# A Nanobody on a Helical Face of a Putative Pre-16S rRNA Nuclease

The target is the putative pre-16S rRNA nuclease from *Limosilactobacillus reuteri*; the sequence used may be one domain of it. The binder is a nanobody, a single antibody domain that reaches its target mainly through three loops, CDR1 to CDR3. Structures and binding outcomes alike are computed, not measured. Residues are numbered sequentially along each chain.

Target sequence: MRLMGLDVGSKTVGISVSDPLGWTAQAVEIIPIDEENEIFGIDRVAELVKKEQVAGFVIGLPKNMNNTEGPRVEASQHYGKLLQQRFPDIPIDFQDERLTTVEAHRMLVEEADISRAKQKKVIDEVAATFILQSYLDRHGRLVNKLK

Starting design: QVQLVESGGGLVQPGGSLRLSCAASGSIARINLRGWYRQAPGKQRELVAHIFSSGSTNYADSVKGRFTISRDNAKNTVYLQMNSLKPEDTAVYYCNEKSLTFSPGGVLRATVSSSWGQGTQVTVSS

Predicted starting complex, target first:
Amino acid sequence: MRLMGLDVGSKTVGISVSDPLGWTAQAVEIIPIDEENEIFGIDRVAELVKKEQVAGFVIGLPKNMNNTEGPRVEASQHYGKLLQQRFPDIPIDFQDERLTTVEAHRMLVEEADISRAKQKKVIDEVAATFILQSYLDRHGRLVNKLK
Amino acid sequence: QVQLVESGGGLVQPGGSLRLSCAASGSIARINLRGWYRQAPGKQRELVAHIFSSGSTNYADSVKGRFTISRDNAKNTVYLQMNSLKPEDTAVYYCNEKSLTFSPGGVLRATVSSSWGQGTQVTVSS
Repeated sequence: MRLMGLDVGSKTVGISVSDPLGWTAQAVEIIPIDEENEIFGIDRVAELVKKEQVAGFVIGLPKNMNNTEGPRVEASQHYGKLLQQRFPDIPIDFQDERLTTVEAHRMLVEEADISRAKQKKVIDEVAATFILQSYLDRHGRLVNKLK
Repeated sequence: QVQLVESGGGLVQPGGSLRLSCAASGSIARINLRGWYRQAPGKQRELVAHIFSSGSTNYADSVKGRFTISRDNAKNTVYLQMNSLKPEDTAVYYCNEKSLTFSPGGVLRATVSSSWGQGTQVTVSS
């Protein structure tokens, strides 16, 4: 059973999944959304949950660097409520994503072997993947904890 | 695969200092995040500090101002200088590396994998 990591933005949701044993995170997809018009892509998430046999969600919390909460934290928590409504039996947890995902994006932009078009295409997936991997590293073998 | 070897742990009095080292060998990704987690008995593992291959750092609030993380990329080694040590710093300290790689197949995919050292004991006691 796998975990799904989510990087919730206003125009996209980046999706990652763990391996079944909870050791590594891999990027899966960027789902286009429209937060202003309340189009959150939950049906597409449901398809991925079934396909990947997802047993838990990890949503990034983009707290400010002083450990306070900003408007994007509220948006991520709202997305969590939408997931809870659709998937009441799948537990949800949150991961503080301060600086780790931003710096990974910056270093990816500097990577000379990846074209600018390809960089833009994968950059949101990188955030979701680091969020999930940081969660796995903090919690070890999460599958047992989320049961 | 990257292999991580920690050293520098030991017994020290409160207020003392230790310097931990984490040497990496094997397949080292250009974009990596290496750092230290610690775990005391019966407690959840927690991040202490980490440093990107670019040199950018982040610290747990409990160690800011007392601990300094640094890296020597030529030696593939990350250091944790621990000053003003307190009994609550007592734990096993684990080196960790998160490595960003891209699959070279038909679809370019980002993977973040994690590697761990064996751990080194730090004990702060009179």

In the starting model, the nanobody lies across target helices and pairs with a neighboring strand. In CDR1, Arg30 forms a salt bridge with target Glu111. In CDR2, Phe52 rests on Thr100, Glu103, Ala104 and Met107, while Ser54 and Ser56 hydrogen-bond to Glu103. CDR3 is the largest contributor: Lys98 pairs with Asp137, Leu100 meets Val126 and Phe130, and the backbones of Ala110 and Val112 bond to those of Ala27 and Ala25.

## F52W and A110V

This mutant changes Phe52 in CDR2 to tryptophan and Ala110 in CDR3 to valine. The pair is predicted to be very helpful, and both changes carry forward. Trp52 keeps all of Phe52's contacts and adds Phe130. Val110 now touches Val122 and Val126, although its backbone bond to Ala27 is absent from this model. Larger nonpolar surfaces probably suit this greasy patch, but the two contributions cannot be separated.

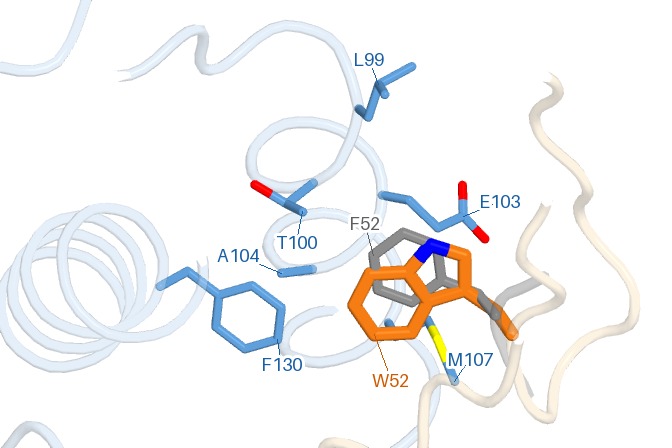
Close-up of F52W, with the old side chain in gray, the new one in orange and target residues including Glu103, Met107 and Phe130 in blue. In every panel, a dashed line is a polar contact in that particular model; a bond that most other predictions lack is treated as absent in the text.

## N96S and K98R

Two CDR3 residues change here: Asn96 to serine and Lys98 to arginine. Computed binding goes down sharply, so the running best stands. Asn96 had only a marginal contact with Asp137, and Ser96 has no steady one. Arg98 keeps the salt bridge to Asp137 but loses Phe130. Positive charge alone apparently does not preserve the fit, though either change could be responsible.

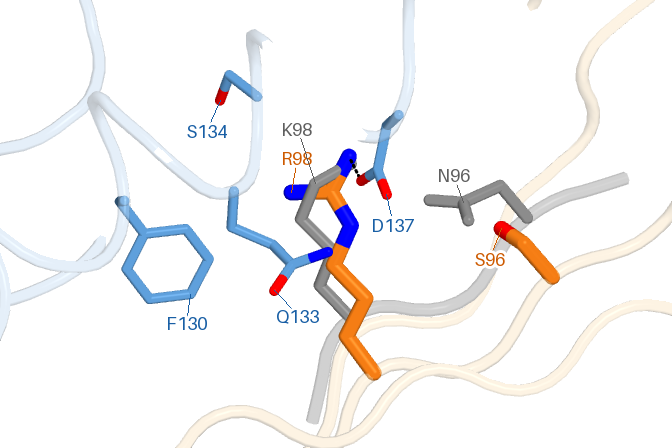
Close-up of K98R and N96S near target residues Phe130, Gln133, Ser134 and Asp137.

## R30V and S56D

Arg30 in CDR1 becomes valine, and Ser56 in CDR2 becomes aspartate. Together they are predicted to be very harmful, and neither is kept. In the running best, Arg30 bonds to the backbone of Glu111 and Ser56 bonds to Glu103. The mutant's interface is not modelled reliably, so its new contacts cannot be read. One likely problem is charge: Asp56 would place a negative group where Ser56 met the acidic Glu103.

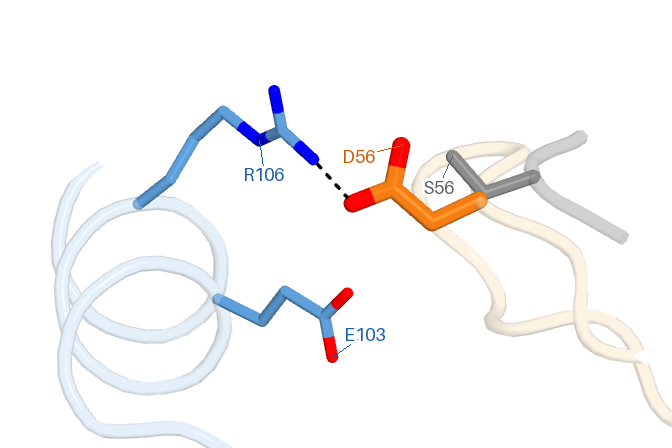
Close-up of S56D near target residues Glu103 and Arg106.

## L33I and S114R

The next mutant combines Leu33 to isoleucine in CDR1 with Ser114 to arginine in CDR3. Computed binding falls steeply, and the running best is unchanged. Ile33 gains a firmer contact with Phe130. Arg114 exchanges Ser114's contacts with Gln133 and Asp137 for a salt bridge to Asp137 and contacts with Trp23. Elsewhere, Asn58 loses Leu99 and Leu100 loses Leu108. The long Arg114 may disturb its surroundings, but the contacts do not settle which change matters.

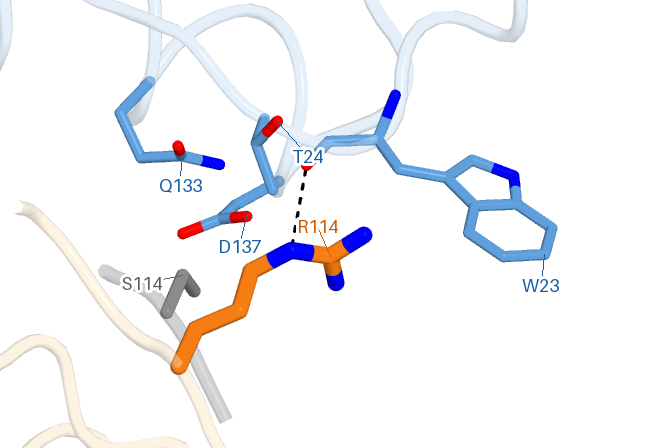
Close-up of S114R near target residues Trp23, Thr24, Gln133 and Asp137.

## S54L

Only Ser54, in CDR2, changes, to leucine. This is predicted to be harmful, and serine stays. Ser54 hydrogen-bonds to Glu103 and Arg106 and touches Met107. Leu54 keeps Met107 and reaches Glu110, but a nonpolar side chain cannot replace the lost hydrogen bonds, which probably explains the drop.

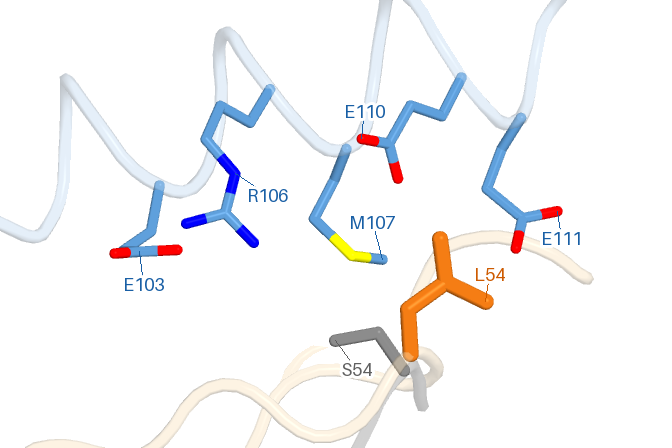
Close-up of S54L near target residues Glu103, Arg106, Met107, Glu110 and Glu111.

## N58S

Asn58, at the far end of CDR2, becomes serine. Computed binding goes down, so asparagine remains. Asn58 lies against Leu99 and bonds to its backbone; the shorter Ser58 hardly reaches it. Lost side-chain reach is the likely reason, and a new contact between Ile31 and Glu111 does not make up for it.

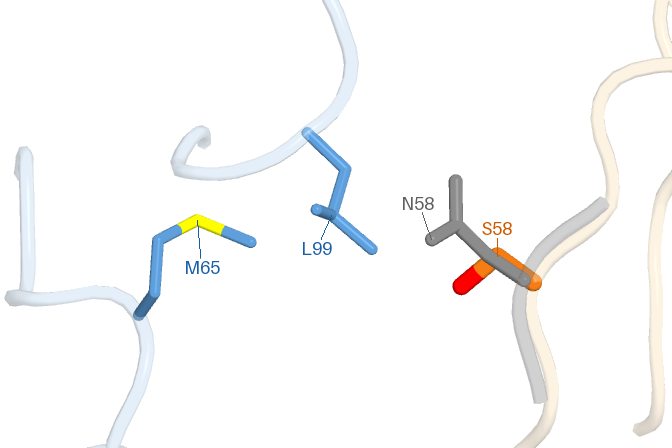
Close-up of N58S near target residues Met65 and Leu99.

## S54P and L108Y

Ser54 changes again, now to proline, alongside Leu108 to tyrosine in CDR3. The combination is predicted to be very harmful and is dropped. Pro54 keeps Met107 but loses the hydrogen bonds to Glu103 and Arg106. Tyr108 retains Lys118 but gives up Ile114 and Val122, nonpolar neighbors that plausibly suit leucine better. The shares of blame remain unknown.

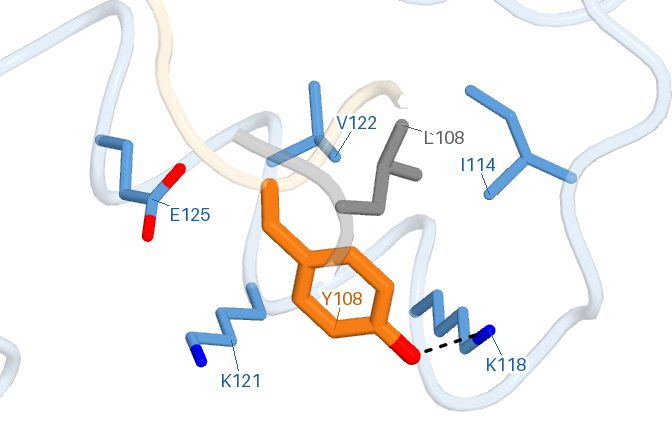
Close-up of L108Y near target residues Ile114, Lys118, Lys121, Val122 and Glu125.

## S54Y

Here Ser54 becomes tyrosine, with nothing else altered. The change is predicted to be harmful, and the running best keeps its serine. Tyr54 touches Arg106, Met107 and Glu111 and bonds to the backbone of Glu103. However, Trp52 loses Thr100 and Ala104. The bulkier side chain gains surface of its own, perhaps at its neighbor's expense.

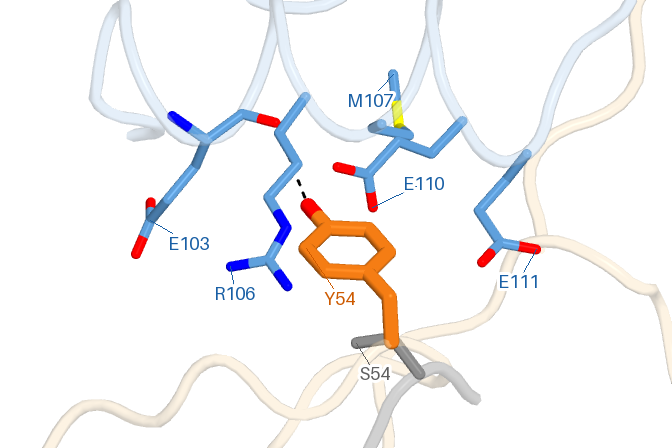
Close-up of S54Y near target residues Glu103, Arg106, Met107, Glu110 and Glu111.

## N58T, N96F and L108I

Three changes come together: Asn58 to threonine in CDR2, then Asn96 to phenylalanine and Leu108 to isoleucine in CDR3. Computed binding drops heavily, and none is retained. Before the changes, Asn58 holds Leu99, Asn96 lies at the margin near Asp137, and Leu108 covers Ile114, Lys118 and Val122. With no dependable model of the new interface, the cause stays open.

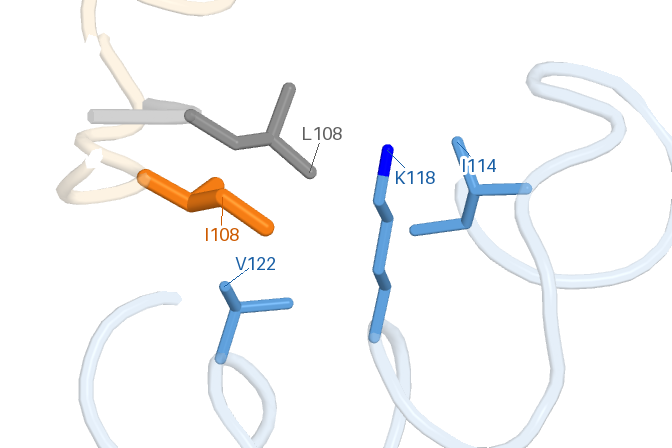
Close-up of L108I near target residues Ile114, Lys118 and Val122.

## R30E, L108M and S114Y

This mutant turns Arg30 into glutamate, Leu108 into methionine and Ser114 into tyrosine. It is predicted to be very harmful, leaving the running best in place. The model of its interface is again too uncertain to interpret. Charge offers one plausible reason: Glu30 would put a negative side chain where Arg30 met the acidic Glu111. The other two changes may also contribute.

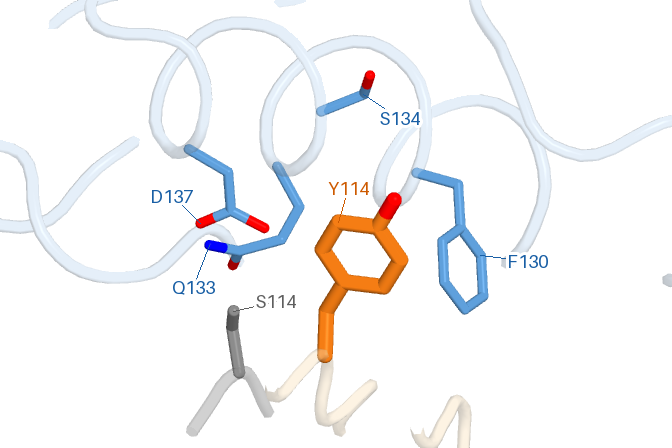
Close-up of S114Y near target residues Phe130, Gln133, Ser134 and Asp137.

## W52Y and L100Q

Trp52 becomes tyrosine, and Leu100 in CDR3 becomes glutamine. Computed binding again falls by a large margin, and both original residues stay. Trp52 spans Thr100 to Phe130, while Leu100 touches Leu108, Val126 and Phe130. No reliable placement exists for the replacements. Polar glutamine probably fits poorly among those nonpolar residues, though the smaller Tyr52 could matter too.

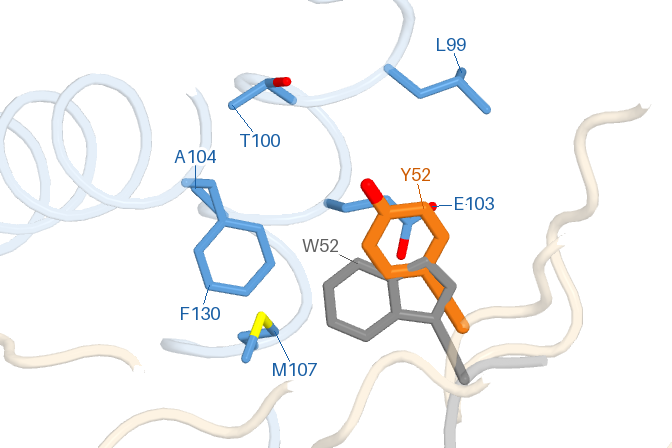
Close-up of W52Y near target residues Thr100, Glu103, Ala104, Met107 and Phe130.

## S53N, N58K and S114V

Ser53 and Asn58 in CDR2 become asparagine and lysine, and Ser114 in CDR3 becomes valine. The trio is predicted to be very harmful and is set aside. Asn53 has only a slight contact with Glu111. Lys58 still touches Leu99 but loses the backbone bond, and Val114 keeps Gln133 but not the hydrogen bond to Asp137. The whole nanobody also shifts, so no single change can be blamed.

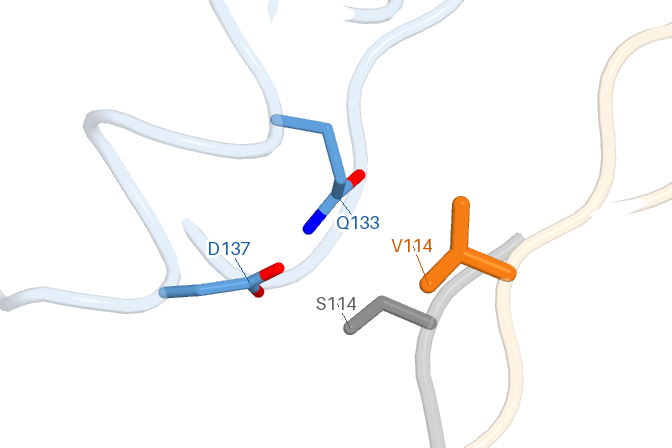
Close-up of S114V near target residues Gln133 and Asp137.

## W52R

Trp52 alone changes, to arginine. Computed binding goes down by a large margin, so tryptophan stays. Arg52 forms salt bridges with Glu103, Glu110 and Glu111, but it loses Ala104 and Phe130 and sits near the like-charged Arg106. Ser54 and Ser56 also lose their bonds to Glu103. New charge pairs apparently do not repay the lost aromatic surface.

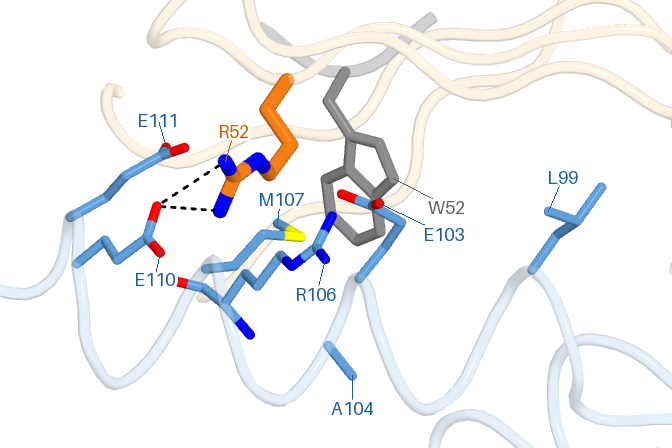
Close-up of W52R near target residues Glu103, Arg106, Met107, Glu110 and Glu111.

## W52F and R109K

Trp52 returns to phenylalanine, while Arg109 in CDR3 becomes lysine. The pair is predicted to be harmful, and the running best is untouched. Phe52 keeps Glu103 and Met107 but loses Thr100, Ala104 and Phe130. Lys109 gains Gln26, where Arg109 had only a weak contact with Glu125. The smaller ring at position 52 is a likely cause, although R109K is not tested separately.

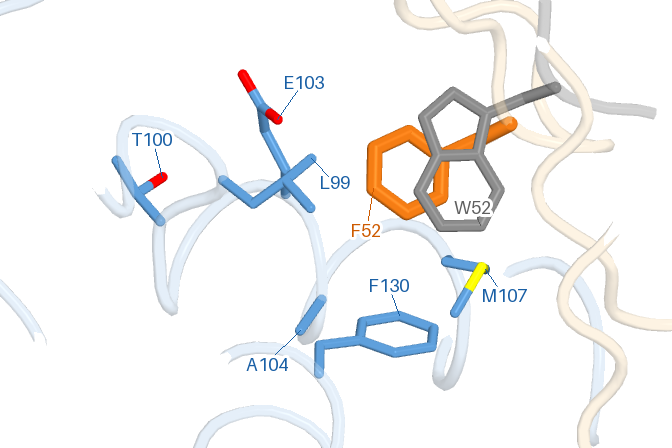
Close-up of W52F near target residues Thr100, Glu103, Ala104, Met107 and Phe130.

## N58I

Asn58 becomes isoleucine, the only change in this mutant. It is predicted to be helpful and joins the running best. Ile58 gives up the bond to Leu99's backbone but still rests on that residue. Ile31 gains Leu108 and Glu111, and Leu33 gains Phe130. A nonpolar side chain probably suits Leu99 well enough to offset the lost hydrogen bond.

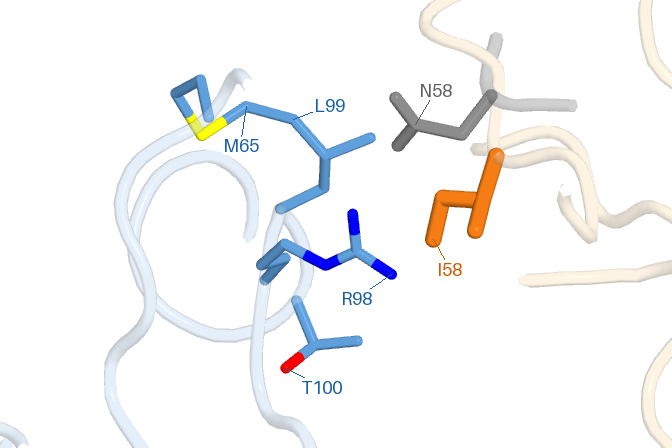
Close-up of N58I near target residues Met65, Arg98, Leu99 and Thr100.

## I31F, L33V and L100F

Ile31 and Leu33 in CDR1 become phenylalanine and valine, and Leu100 in CDR3 becomes phenylalanine. Computed binding rises by a large margin, and all three changes carry forward. Phe31 keeps Met107, Leu108 and Glu111; Val33 keeps Phe130. Phe100 exchanges Leu108 for Met107 while holding Val126 and Phe130. Added aromatic surface may help in this nonpolar region, but the three effects cannot be told apart.

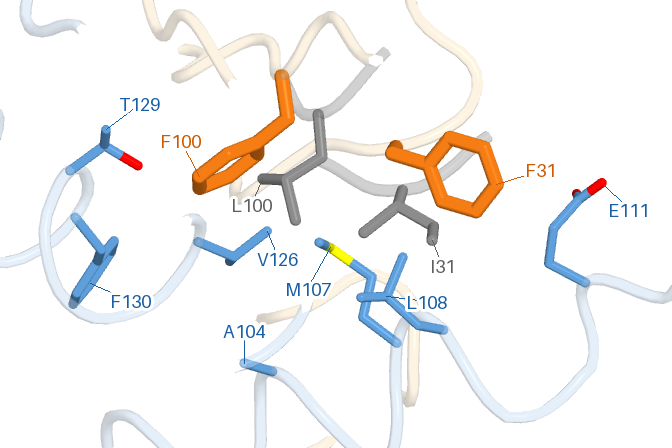
Close-up of L100F and I31F near target residues Met107, Leu108, Glu111, Val126 and Phe130.

## R109I, V112H and S113G

Three neighboring CDR3 residues change: Arg109 to isoleucine, Val112 to histidine and Ser113 to glycine. Together they are predicted to be very harmful, and none is kept. Ile109 leaves Gln26, Ala27 and Val28 for Val122, Glu125 and Val126. His112 loses its backbone bond to Ala25 and its contacts with Thr129 and Gln133, while Gly113 touches the target only lightly. Val110 also loses its backbone bond to Ala27. Weaker strand pairing is a reasonable explanation, without singling out one change.

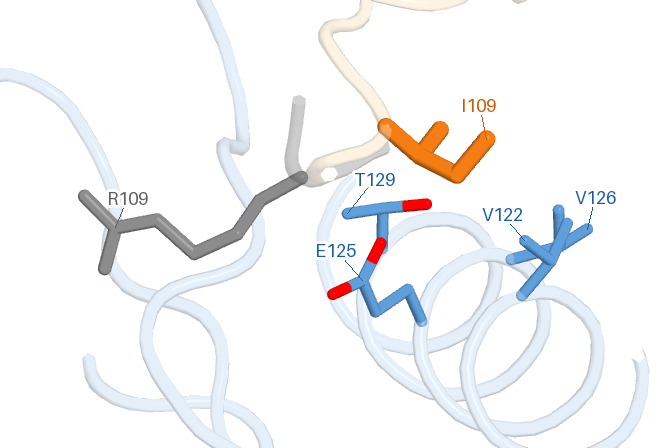
Close-up of R109I, with the old binder laid onto the new pose, near target residues Val122, Glu125, Val126 and Thr129.

## S53M

Ser53 in CDR2 becomes methionine. The change is predicted to be harmless, with computed binding about level, and serine stays in the running best. Met53 makes a fuller contact with Met107 than Ser53 did. Leu108's backbone gains a bond to Lys121, but Arg45 loses Arg138. These small exchanges may roughly cancel.

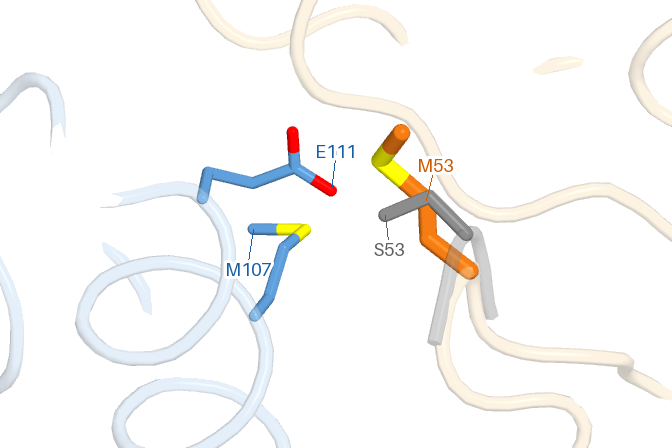
Close-up of S53M near target residues Met107 and Glu111.

## The final design

The best design overall is the mutant that introduced I31F, L33V and L100F, which also carries F52W, A110V and N58I. Its computed binding is far better than the starting design's, and its interface is modelled with confidence.

Final design: QVQLVESGGGLVQPGGSLRLSCAASGSIARFNVRGWYRQAPGKQRELVAHIWSSGSTIYADSVKGRFTISRDNAKNTVYLQMNSLKPEDTAVYYCNEKSFTFSPGGVLRVTVSSSWGQGTQVTVSS

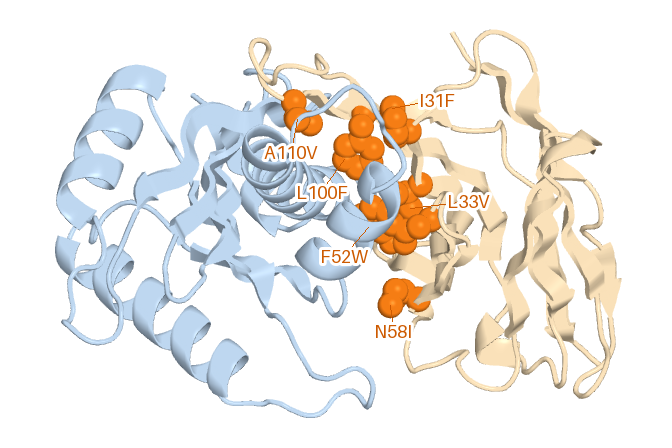
The whole final complex, with the target in pale blue, the binder in pale orange and the side chains that differ from the start as orange spheres.

## What this target wants from a binder

The predictions favor a broad nonpolar surface over Met107, Val126 and Phe130. Position 52 appears to need tryptophan: arginine alone is strongly harmful, and tyrosine and phenylalanine fare poorly in combinations. Phenylalanine at 31 and 100, with valine at 33, is favored as a set. Position 58 favors nonpolar isoleucine beside Leu99, whereas serine falls short.

Polar contacts matter around that core. Position 54 favors small, hydrogen-bonding serine near Glu103 and Arg106; leucine and tyrosine are each harmful alone. The final model also keeps Ser56 on Glu103, Arg30 on Glu111, Lys98 on Asp137 and Ser114 on Gln133 and Asp137. Changes at these four positions accompany large losses, but always in company, so their individual importance is less certain.

In CDR3, the predictions favor keeping Val110 and Val112 paired with the strand at Ala27 and Ala25, with Arg109 alongside and Leu108 near Val122. The evidence for these positions also comes from combined changes. Position 53 looks more tolerant, at least of methionine. The main things to avoid are giving up aromatic surface for charge at position 52, losing the hydrogen bonds at position 54, and placing negative charge beside Glu103 or Glu111, though this last warning rests on combined changes.